# Designing a minibinder against chemotaxis protein CheA

The target is the bacterial chemotaxis protein CheA.

Target sequence: MDDLLREILTEAAESLTTLDVELVKLEKTPDDPALLGNIFRMVHTVKGTCGFLGLPRLEAVAHSAENVLGKFRDGELVVTEHAVSLILESIDRIKDILSELEANEAEPDGDDKGLIDLPHLSGPV

Starting binder: PSAFAERVEKLIKLMERIAEYLREEIRELRRRGDGDDEEELIYYESRLYEAFEMREDLEEILEEYQQ

Computed backbone of the complex, before any changes:
């Protein structure tokens, strides 16, 4: 496994753990625009970072969570316990995808699909 | 510094490492001079731009957090 790939996986996982903490804070102060903005931008960064891995399922889940957070920020959706729970569930799903990737030491046994999507970072082989 | 700010700093360093990797790939492709590498070059340059944009976003977060 490439050292950069391992670093991306590690930093993404640690960022998701930090997001769990920030989302719990958001439940307690749901009208804090700085907290919302920070959470939104970190989810955006995790999505972009994992985009270098070429994981379309992860990107779709992250994109959906990002859209909900954007609507919170813009006042188009009310920050409720239920809505925050959906984002936390999305984060858990992303963690599961990353754990499967890390456990296989490549994209999910599909060295063909996972590795093809990963060449965006490592380049064509 | 808070745990969140430390996380953001590490992500900034990660974006810089990704950018360094991409610049090296671009340099390698240009050194070879293959006419068929142009699509690949455009792709890598686009990814490099994205890494810089993400770094800027993270730096903005950090600035707000450390006021």
């Amino acid at each position: 496994m490439d050292d950069l790939l391992r670093e991306i996986l590690t930093e993404a996982a640690e960022s998701l753990t930090t997001l769990d903490v920030e989302l719990v804070k958001l439940e307690k102060t749901p009208d804090d625009p700085a907290l919302l903005g920070n959470i939104f931008r970190m989810v955006h960064t995790v999505k972009g970072t994992c985009g270098f891995l070429g994981l379309p399922r992860l990107e779709a889940v992250a994109h959906s969570a990002e859209n909900v957070l954007g609507k919170f920020r813009d006042g188009e959706l009310v920050v409720t316990e239920h809505a925050v729970s959906l984002i936390l569930e999305s984060i858990d799903r992303i963690k599961d995808i990353l754990s499967e990737l890390e456990a296989n030491e490549a994209e999910p046994d599909g060295d063909d699909k996972g590795l093809i999507d990963l060449p965006h970072l490592s380049g064509p082989v | 510094p808070s745990a969140f700010a430390e996380r953001v700093e590490k992500l900034i360093k990660l974006m810089e490492r990704i950018a360094e990797y991409l610049r090296e790939e671009i340099r390698e492709l240009r050194r070879r001079g293959d006419g068929d590498d142009e699509e690949e070059l455009i792709y890598y340059e686009s990814r490099l731009y994205e890494a810089f944009e993400m770094r800027e976003d993270l730096e903005e977060i950090l600035e707000e957090y450390q006021q």

All structures and effects on binding described here are computed predictions, not measurements.

## The middle of the binder's first helix

Trial 1. For binding to the target, p.Leu14Gln is predicted to be strongly detrimental. In the template, meaning the best design so far, binder Leu14 rests against target Glu7, Ile8 and Glu11. With glutamine there, the binder has no reliable placement. A polar amide probably makes a poor cover for Ile8 and the carbon stems of the glutamates.

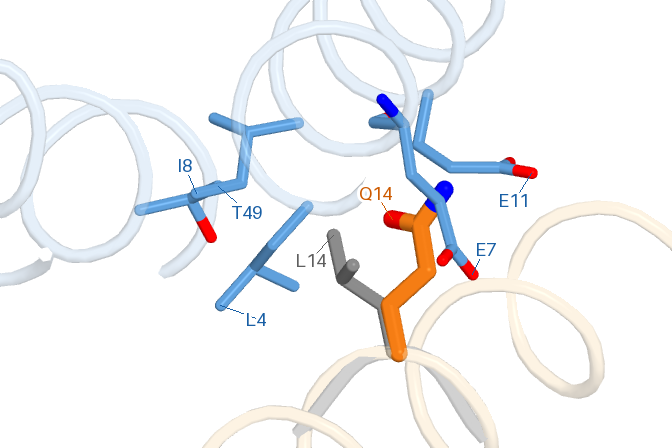
Binder p.Leu14Gln laid onto the template's pose near target Glu7, Ile8 and Glu11, with the old side chain gray, the new one orange and target residues blue. The close-ups each come from a single predicted structure, whose polar contacts are dashed; the text counts only contacts that most of the models share.

Trial 2. When p.Leu14Met/p.Glu40Gln/p.Leu58Val/p.Glu64Arg is applied, contact with the target should weaken sharply. No dependable complex emerges. Besides altering Leu14, the set shortens binder Leu58, which lay on target Thr45, and puts a positive charge where binder Glu64 paired with target Arg41. Any of these could be responsible.

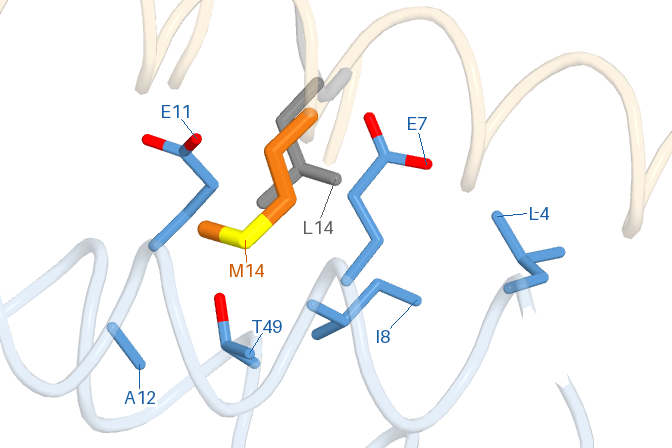
Binder p.Leu14Met near target Glu7, Ile8 and Glu11.

Trial 3. Predicted consequence of p.Leu11Ile/p.Met15His/p.Tyr21Arg/p.Glu40Trp: greatly weakened binding. Binder Met15 had touched target Thr49, and binder Tyr21 had covered target Leu4. More polar replacements may suit that packing poorly, but the variant's position is too uncertain to tell.

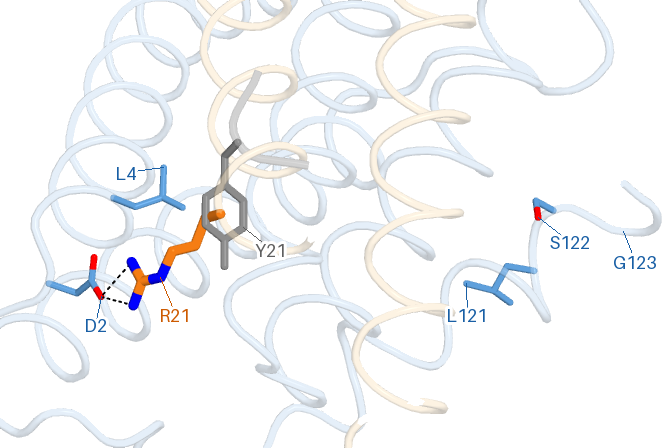
Binder p.Tyr21Arg near target Asp2 and Leu4.

## Around target Phe52 and Glu11

Trial 4. For binding, p.Arg47His is expected to be neutral. Binder Arg47 lay against target Phe52 and donated a hydrogen bond to the backbone of target Gly51. Histidine keeps only the packing, which suggests that the bond is dispensable. The template stays unchanged.

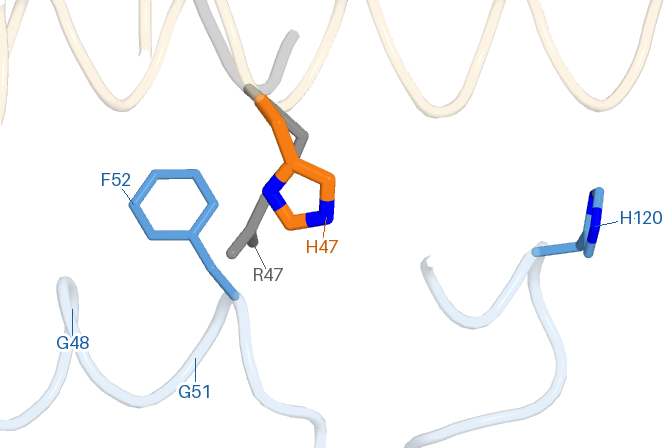
Binder p.Arg47His near target Gly51 and Phe52.

Trial 5. With p.Arg7Trp/p.Leu11Asp/p.Tyr44Phe/p.Glu64Tyr, contact with the target should become far weaker. The model cannot place this binder with confidence. The set removes the charges that paired binder Arg7 with target Glu11 and Glu14, and binder Glu64 with target Arg41. The new binder Asp11 may also be repelled by target Glu11.

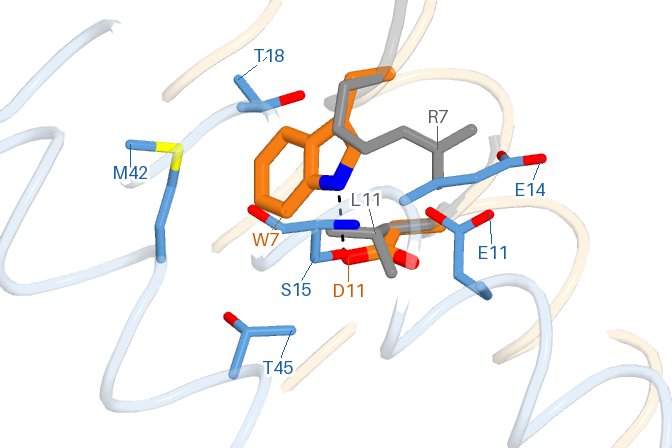
Binder p.Arg7Trp/p.Leu11Asp near target Glu11, Glu14, Ser15 and Met42.

Trial 6. Modelled consequence of p.Lys10Met/p.Leu11Tyr/p.Ile18Phe/p.Tyr44Thr: weakened binding. Binder Leu11 only grazed the target, whereas tyrosine presses against target Glu11, Ala12, Ser15, Met42 and Thr45 and hydrogen-bonds to Thr49. Binder Phe18 additionally reaches target Leu5, while binder Met15 leaves target Thr49. The larger rings may disturb the fit between helices despite touching more of the target.

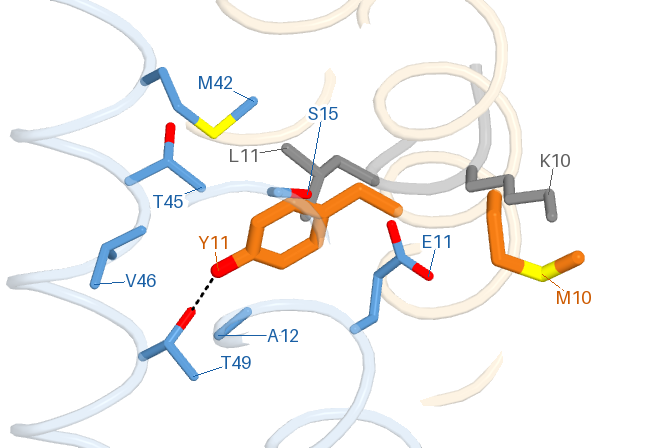
Binder p.Leu11Tyr/p.Lys10Met near target Glu11, Met42, Thr45 and Thr49.

## The flanks of the interface

Trial 7. For binding, p.Glu40Leu/p.Asp57Glu is predicted to make little difference. Binder position 40 stays clear of the target. Binder Asp57 only brushed target Arg41 and His44, and the longer glutamate forms a hydrogen bond to His44. That bond may merely substitute for bonds to water, and the pair is not kept.

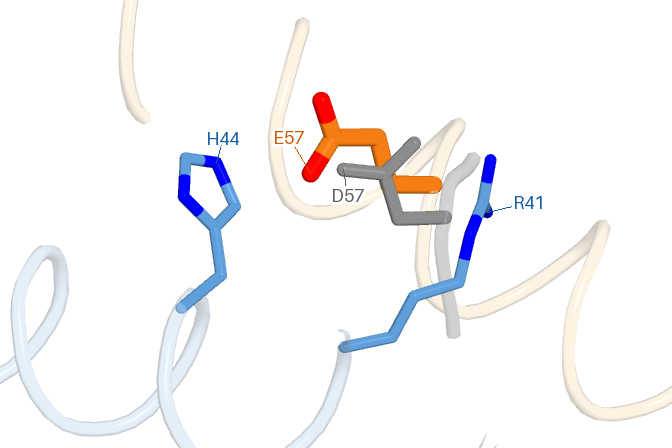
Binder p.Asp57Glu near target Arg41 and His44.

Trial 8. When p.Phe4Met/p.Glu25Gln/p.Tyr43Arg/p.Arg47His is applied, contact with the target should persist about unchanged. Binder Met4 retains the phenylalanine's contacts with target Glu22, Asn38 and Met42 but misses Thr18. Binder positions 25 and 43 make no lasting contact, and His47 only skims target Phe52. An aromatic ring seems unnecessary at binder position 4, though the template stands.

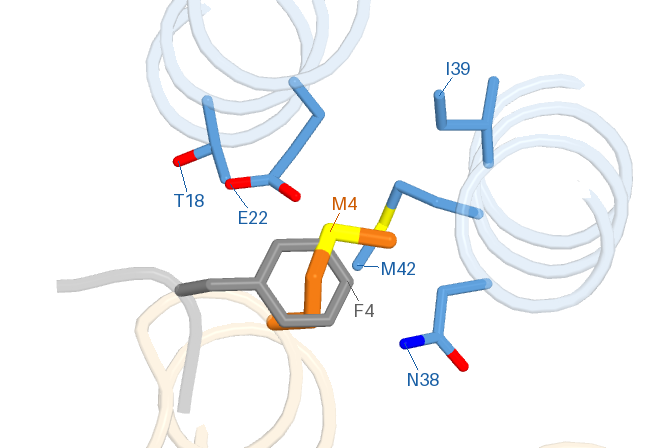
Binder p.Phe4Met near target Thr18, Glu22, Asn38 and Met42.

Trial 9. Expected consequence of p.Arg7Lys/p.Met15Ser/p.Ile18Leu/p.Arg47Ala: preserved binding. The binder shifts its pose. Its Lys7 keeps the salt bridge to target Glu11 but not to Glu14, its Ser15 loses target Thr49, and its Leu18 trades target Phe52 for Met1 and Leu5. New packing of binder Phe4 on target Ser15 and Leu19 may offset the losses. None of these replacements is adopted.

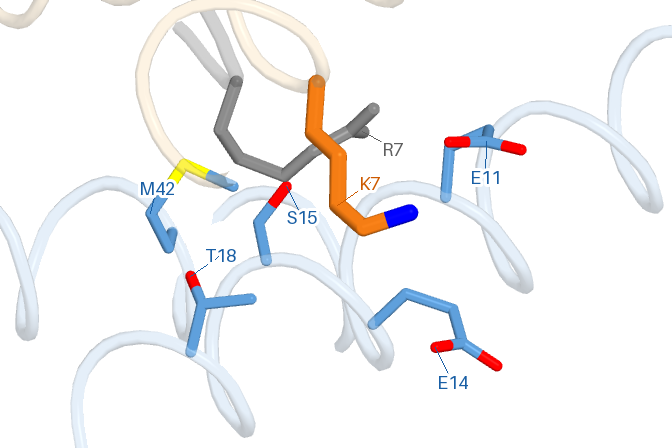
Binder p.Arg7Lys near target Glu11, Glu14 and Ser15.

## The target's acidic face and its Arg41 side

Trial 10. For binding, p.Phe4Met/p.Arg7Gln/p.Met15Gln/p.Arg47His is predicted to be beneficial. Binder Gln7 exchanges the arginine's salt bridges for hydrogen bonds to target Ser15 and to both the side chain and backbone of target Glu11. Binder Lys10 takes over the pairing with target Glu14, and binder Gln15 hydrogen-bonds to target Thr49 where methionine only packed.

Binder Met4 and His47 have appeared in neutral variants, so the glutamines are plausible contributors, although neither is tested alone. This variant becomes the template.

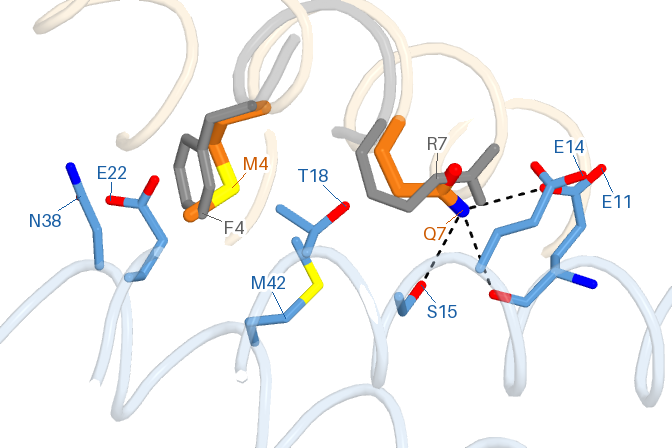
Binder p.Arg7Gln/p.Phe4Met near target Glu11, Ser15, Thr18 and Met42.

Trial 11. When p.Gln7Met/p.Arg17Gln/p.Leu22Glu/p.Glu60Tyr is applied, contact with the target should weaken greatly. No trustworthy arrangement is found. Methionine cannot reproduce the hydrogen bonds of binder Gln7, and the salt bridges from binder Arg17 to target Glu7 and from binder Glu60 to target Arg41 are forfeited. A charge also replaces binder Leu22, which lay on target Phe52. The individual costs cannot be separated.

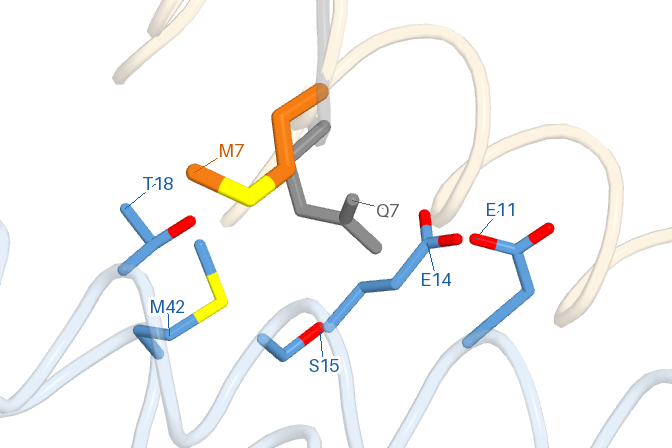
Binder p.Gln7Met laid onto the template's pose near target Glu11, Glu14 and Ser15.

Trial 12. Computed consequence of p.Lys10Val/p.Leu14Gln/p.Tyr21Glu/p.Asp57Leu: much weaker binding. The pose is again unresolved. Binder Gln14, damaging alone in trial 1, could suffice to explain this. The set also removes the charge of binder Lys10 beside target Glu14, and the ring of binder Tyr21 over target Met1, Leu4 and Phe52.

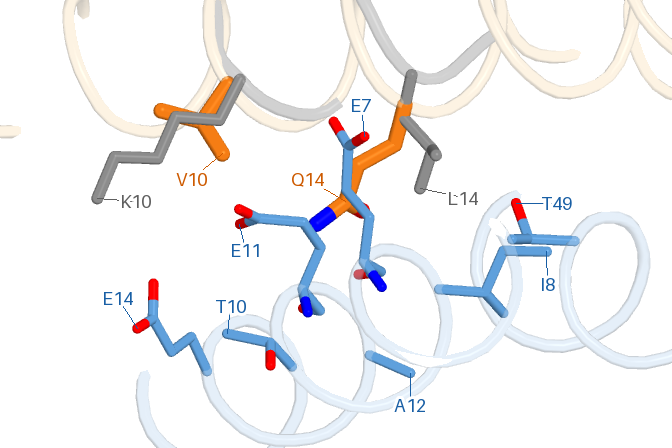
Binder p.Leu14Gln/p.Lys10Val laid onto the template's pose near target Ile8, Glu11 and Glu14.

Trial 13. For binding, p.Ile61Met/p.Tyr65Leu is expected to be beneficial. Binder Met61 lies against target Asn38 and Arg41, as isoleucine did, while Leu65, like the tyrosine before it, hardly reaches the target. The salt bridge from binder Glu60 to target Arg41 disappears. Flexible methionine may fit better along the arginine, but the contacts do not explain the gain. Both replacements are carried forward.

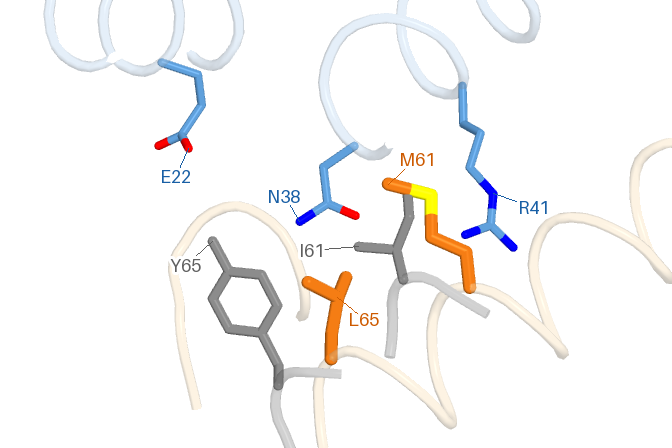
Binder p.Ile61Met/p.Tyr65Leu near target Glu22, Asn38 and Arg41.

Trial 14. With p.Met4Lys/p.Tyr21Trp/p.His47Leu/p.Met54Gln, contact with the target should weaken. Binder Trp21 and Leu47 keep their predecessors' partners, but Lys4 withdraws from target Thr18 and Met42. Binder Gln54 gives up packing on target Thr45 and bonds to His44, and binder Gln7 loses its hydrogen bonds. Polar groups at two formerly nonpolar positions are a likely cause.

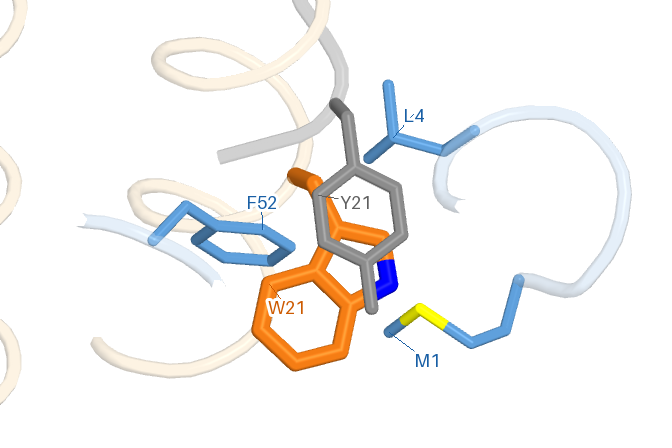
Binder p.Tyr21Trp near target Met1, Leu4 and Phe52.

Trial 15. Predicted consequence of p.Gln7Trp/p.Met61Gln: severely weakened binding. Binder Trp7 still bonds to target Ser15 and reaches Met42, but loses the bonds to Glu11. Binder Gln61 leaves target Asn38 and scarcely meets Arg41. Binder Leu11 and Leu58 also lose their packing, which suggests that the pair loosens both helices.

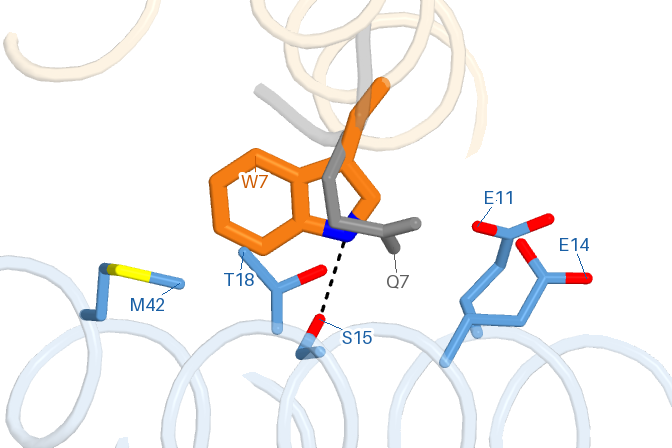
Binder p.Gln7Trp near target Glu11, Ser15 and Met42.

## The surfaces around target Gly48 and Ile8

Trial 16. For binding, p.Met54Leu is predicted to be beneficial. Like methionine, binder Leu54 sits on target Thr45 and Gly48, and binder Tyr43 and Glu50 now meet target Phe52 and Gly48, respectively. Glycine has no side chain and so leaves a shallow surface, which the branched, less flexible leucine may fill more snugly. Leu54 joins the template.

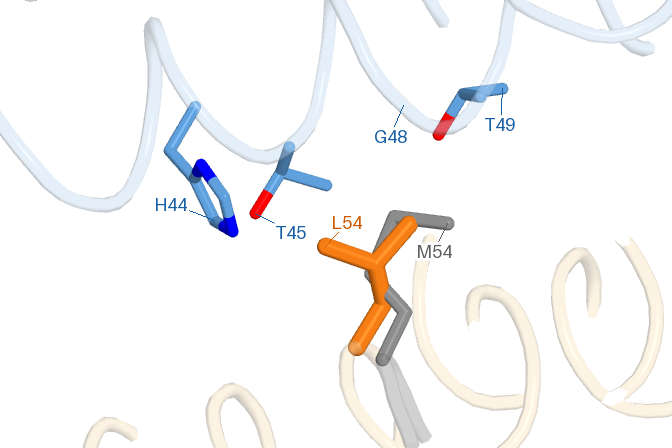
Binder p.Met54Leu near target His44, Thr45 and Gly48.

Trial 17. When p.Gly35Glu/p.Tyr43Arg/p.Glu50Thr/p.Phe52Arg is applied, contact with the target should strengthen. Binder Thr50 keeps the glutamate's contact with target Gly48, while binder Arg43 gives up the tyrosine's packing and backbone hydrogen bond at target Phe52. Binder positions 35 and 52 stay away from the target. These contacts do not account for the improvement, and the whole set enters the template.

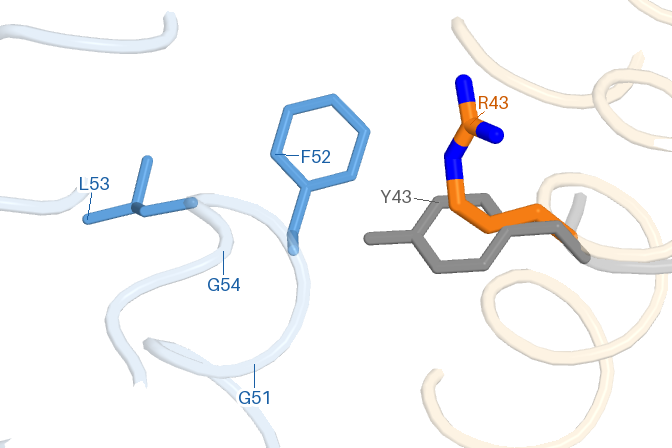
Binder p.Tyr43Arg near target Gly51 and Phe52.

Trial 18. Modelled consequence of p.Leu14Asn/p.Leu65Ser: greatly weakened binding. Binder Asn14 still touches target Ile8 and Glu11 but no longer Glu7, and binder Gln7 loses its bond to target Ser15 and one to Glu11. Because binder Leu65 made only a glancing contact, the polar replacement at position 14 is the likelier cause.

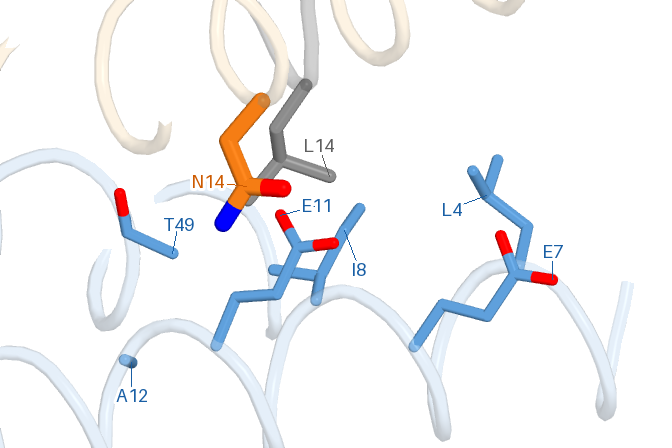
Binder p.Leu14Asn near target Glu7, Ile8 and Glu11.

Trial 19. For binding, p.Leu14Phe is expected to be detrimental. The ring keeps the leucine's partners and adds target Thr49, yet binder Gln7 and Lys10 lose their hydrogen bonds and packing, respectively, with target Glu11. Nonpolar character is apparently not enough here, since extra bulk seems to displace the neighbors.

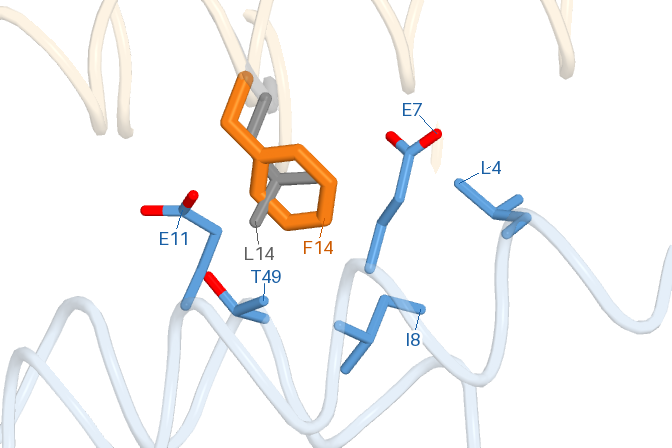
Binder p.Leu14Phe near target Glu7, Ile8, Glu11 and Thr49.

## What CheA asks of a binder

The best design is the template from trial 17, which combines the replacements of trials 10, 13, 16 and 17. It is predicted to bind far better than the starting design, with a confidently modelled interface.

Final binder: PSAMAEQVEKLIKLQERIAEYLREEIRELRRRGDEDDEEELIRYESHLYTARELREDLEEMLEELQQ

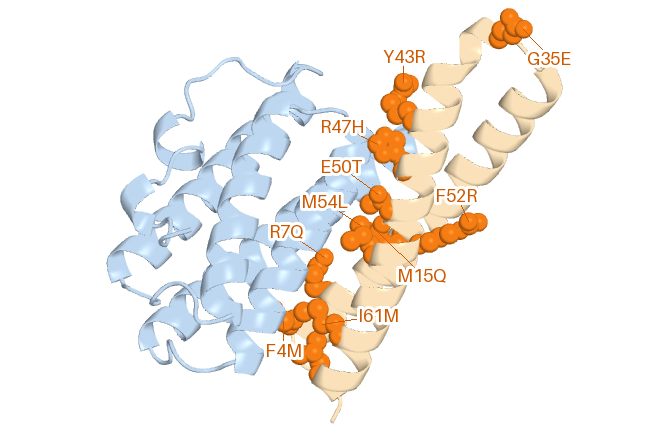
The final complex, with the target pale blue, the binder pale orange and side chains that differ from the start shown as orange spheres.

The predictions favor closely fitting nonpolar side chains along both binder helices. The clearest cases are binder Leu14 against target Ile8, where every alternative tried accompanies a loss, and binder Leu54 over target Thr45 and Gly48. In support, binder Met4 and Leu11 cover target Met42, binder Leu58 meets target Thr45, and binder Met61 lies along target Arg41. Binder Ile18, Tyr21 and Leu22 cover the patch formed by target Leu4, Ile8 and Phe52.

Around this core, the favored design places polar groups opposite specific partners. Binder Gln7 bonds to target Glu11 and Ser15, and binder Gln15 to target Thr49. Binder Lys10, Arg17 and Glu64 pair with target Glu14, Glu7 and Arg41, respectively. Binder position 47 tolerates several side chains.

The predictions disfavor polar or bulky residues at binder position 14. Less certainly, because they appear only in combinations, they disfavor polar residues at binder positions 4, 54 and 61, tryptophan at position 7, and the removal of several salt bridges at once. An added contact is no assurance of stronger predicted binding, particularly when neighboring contacts are lost with it.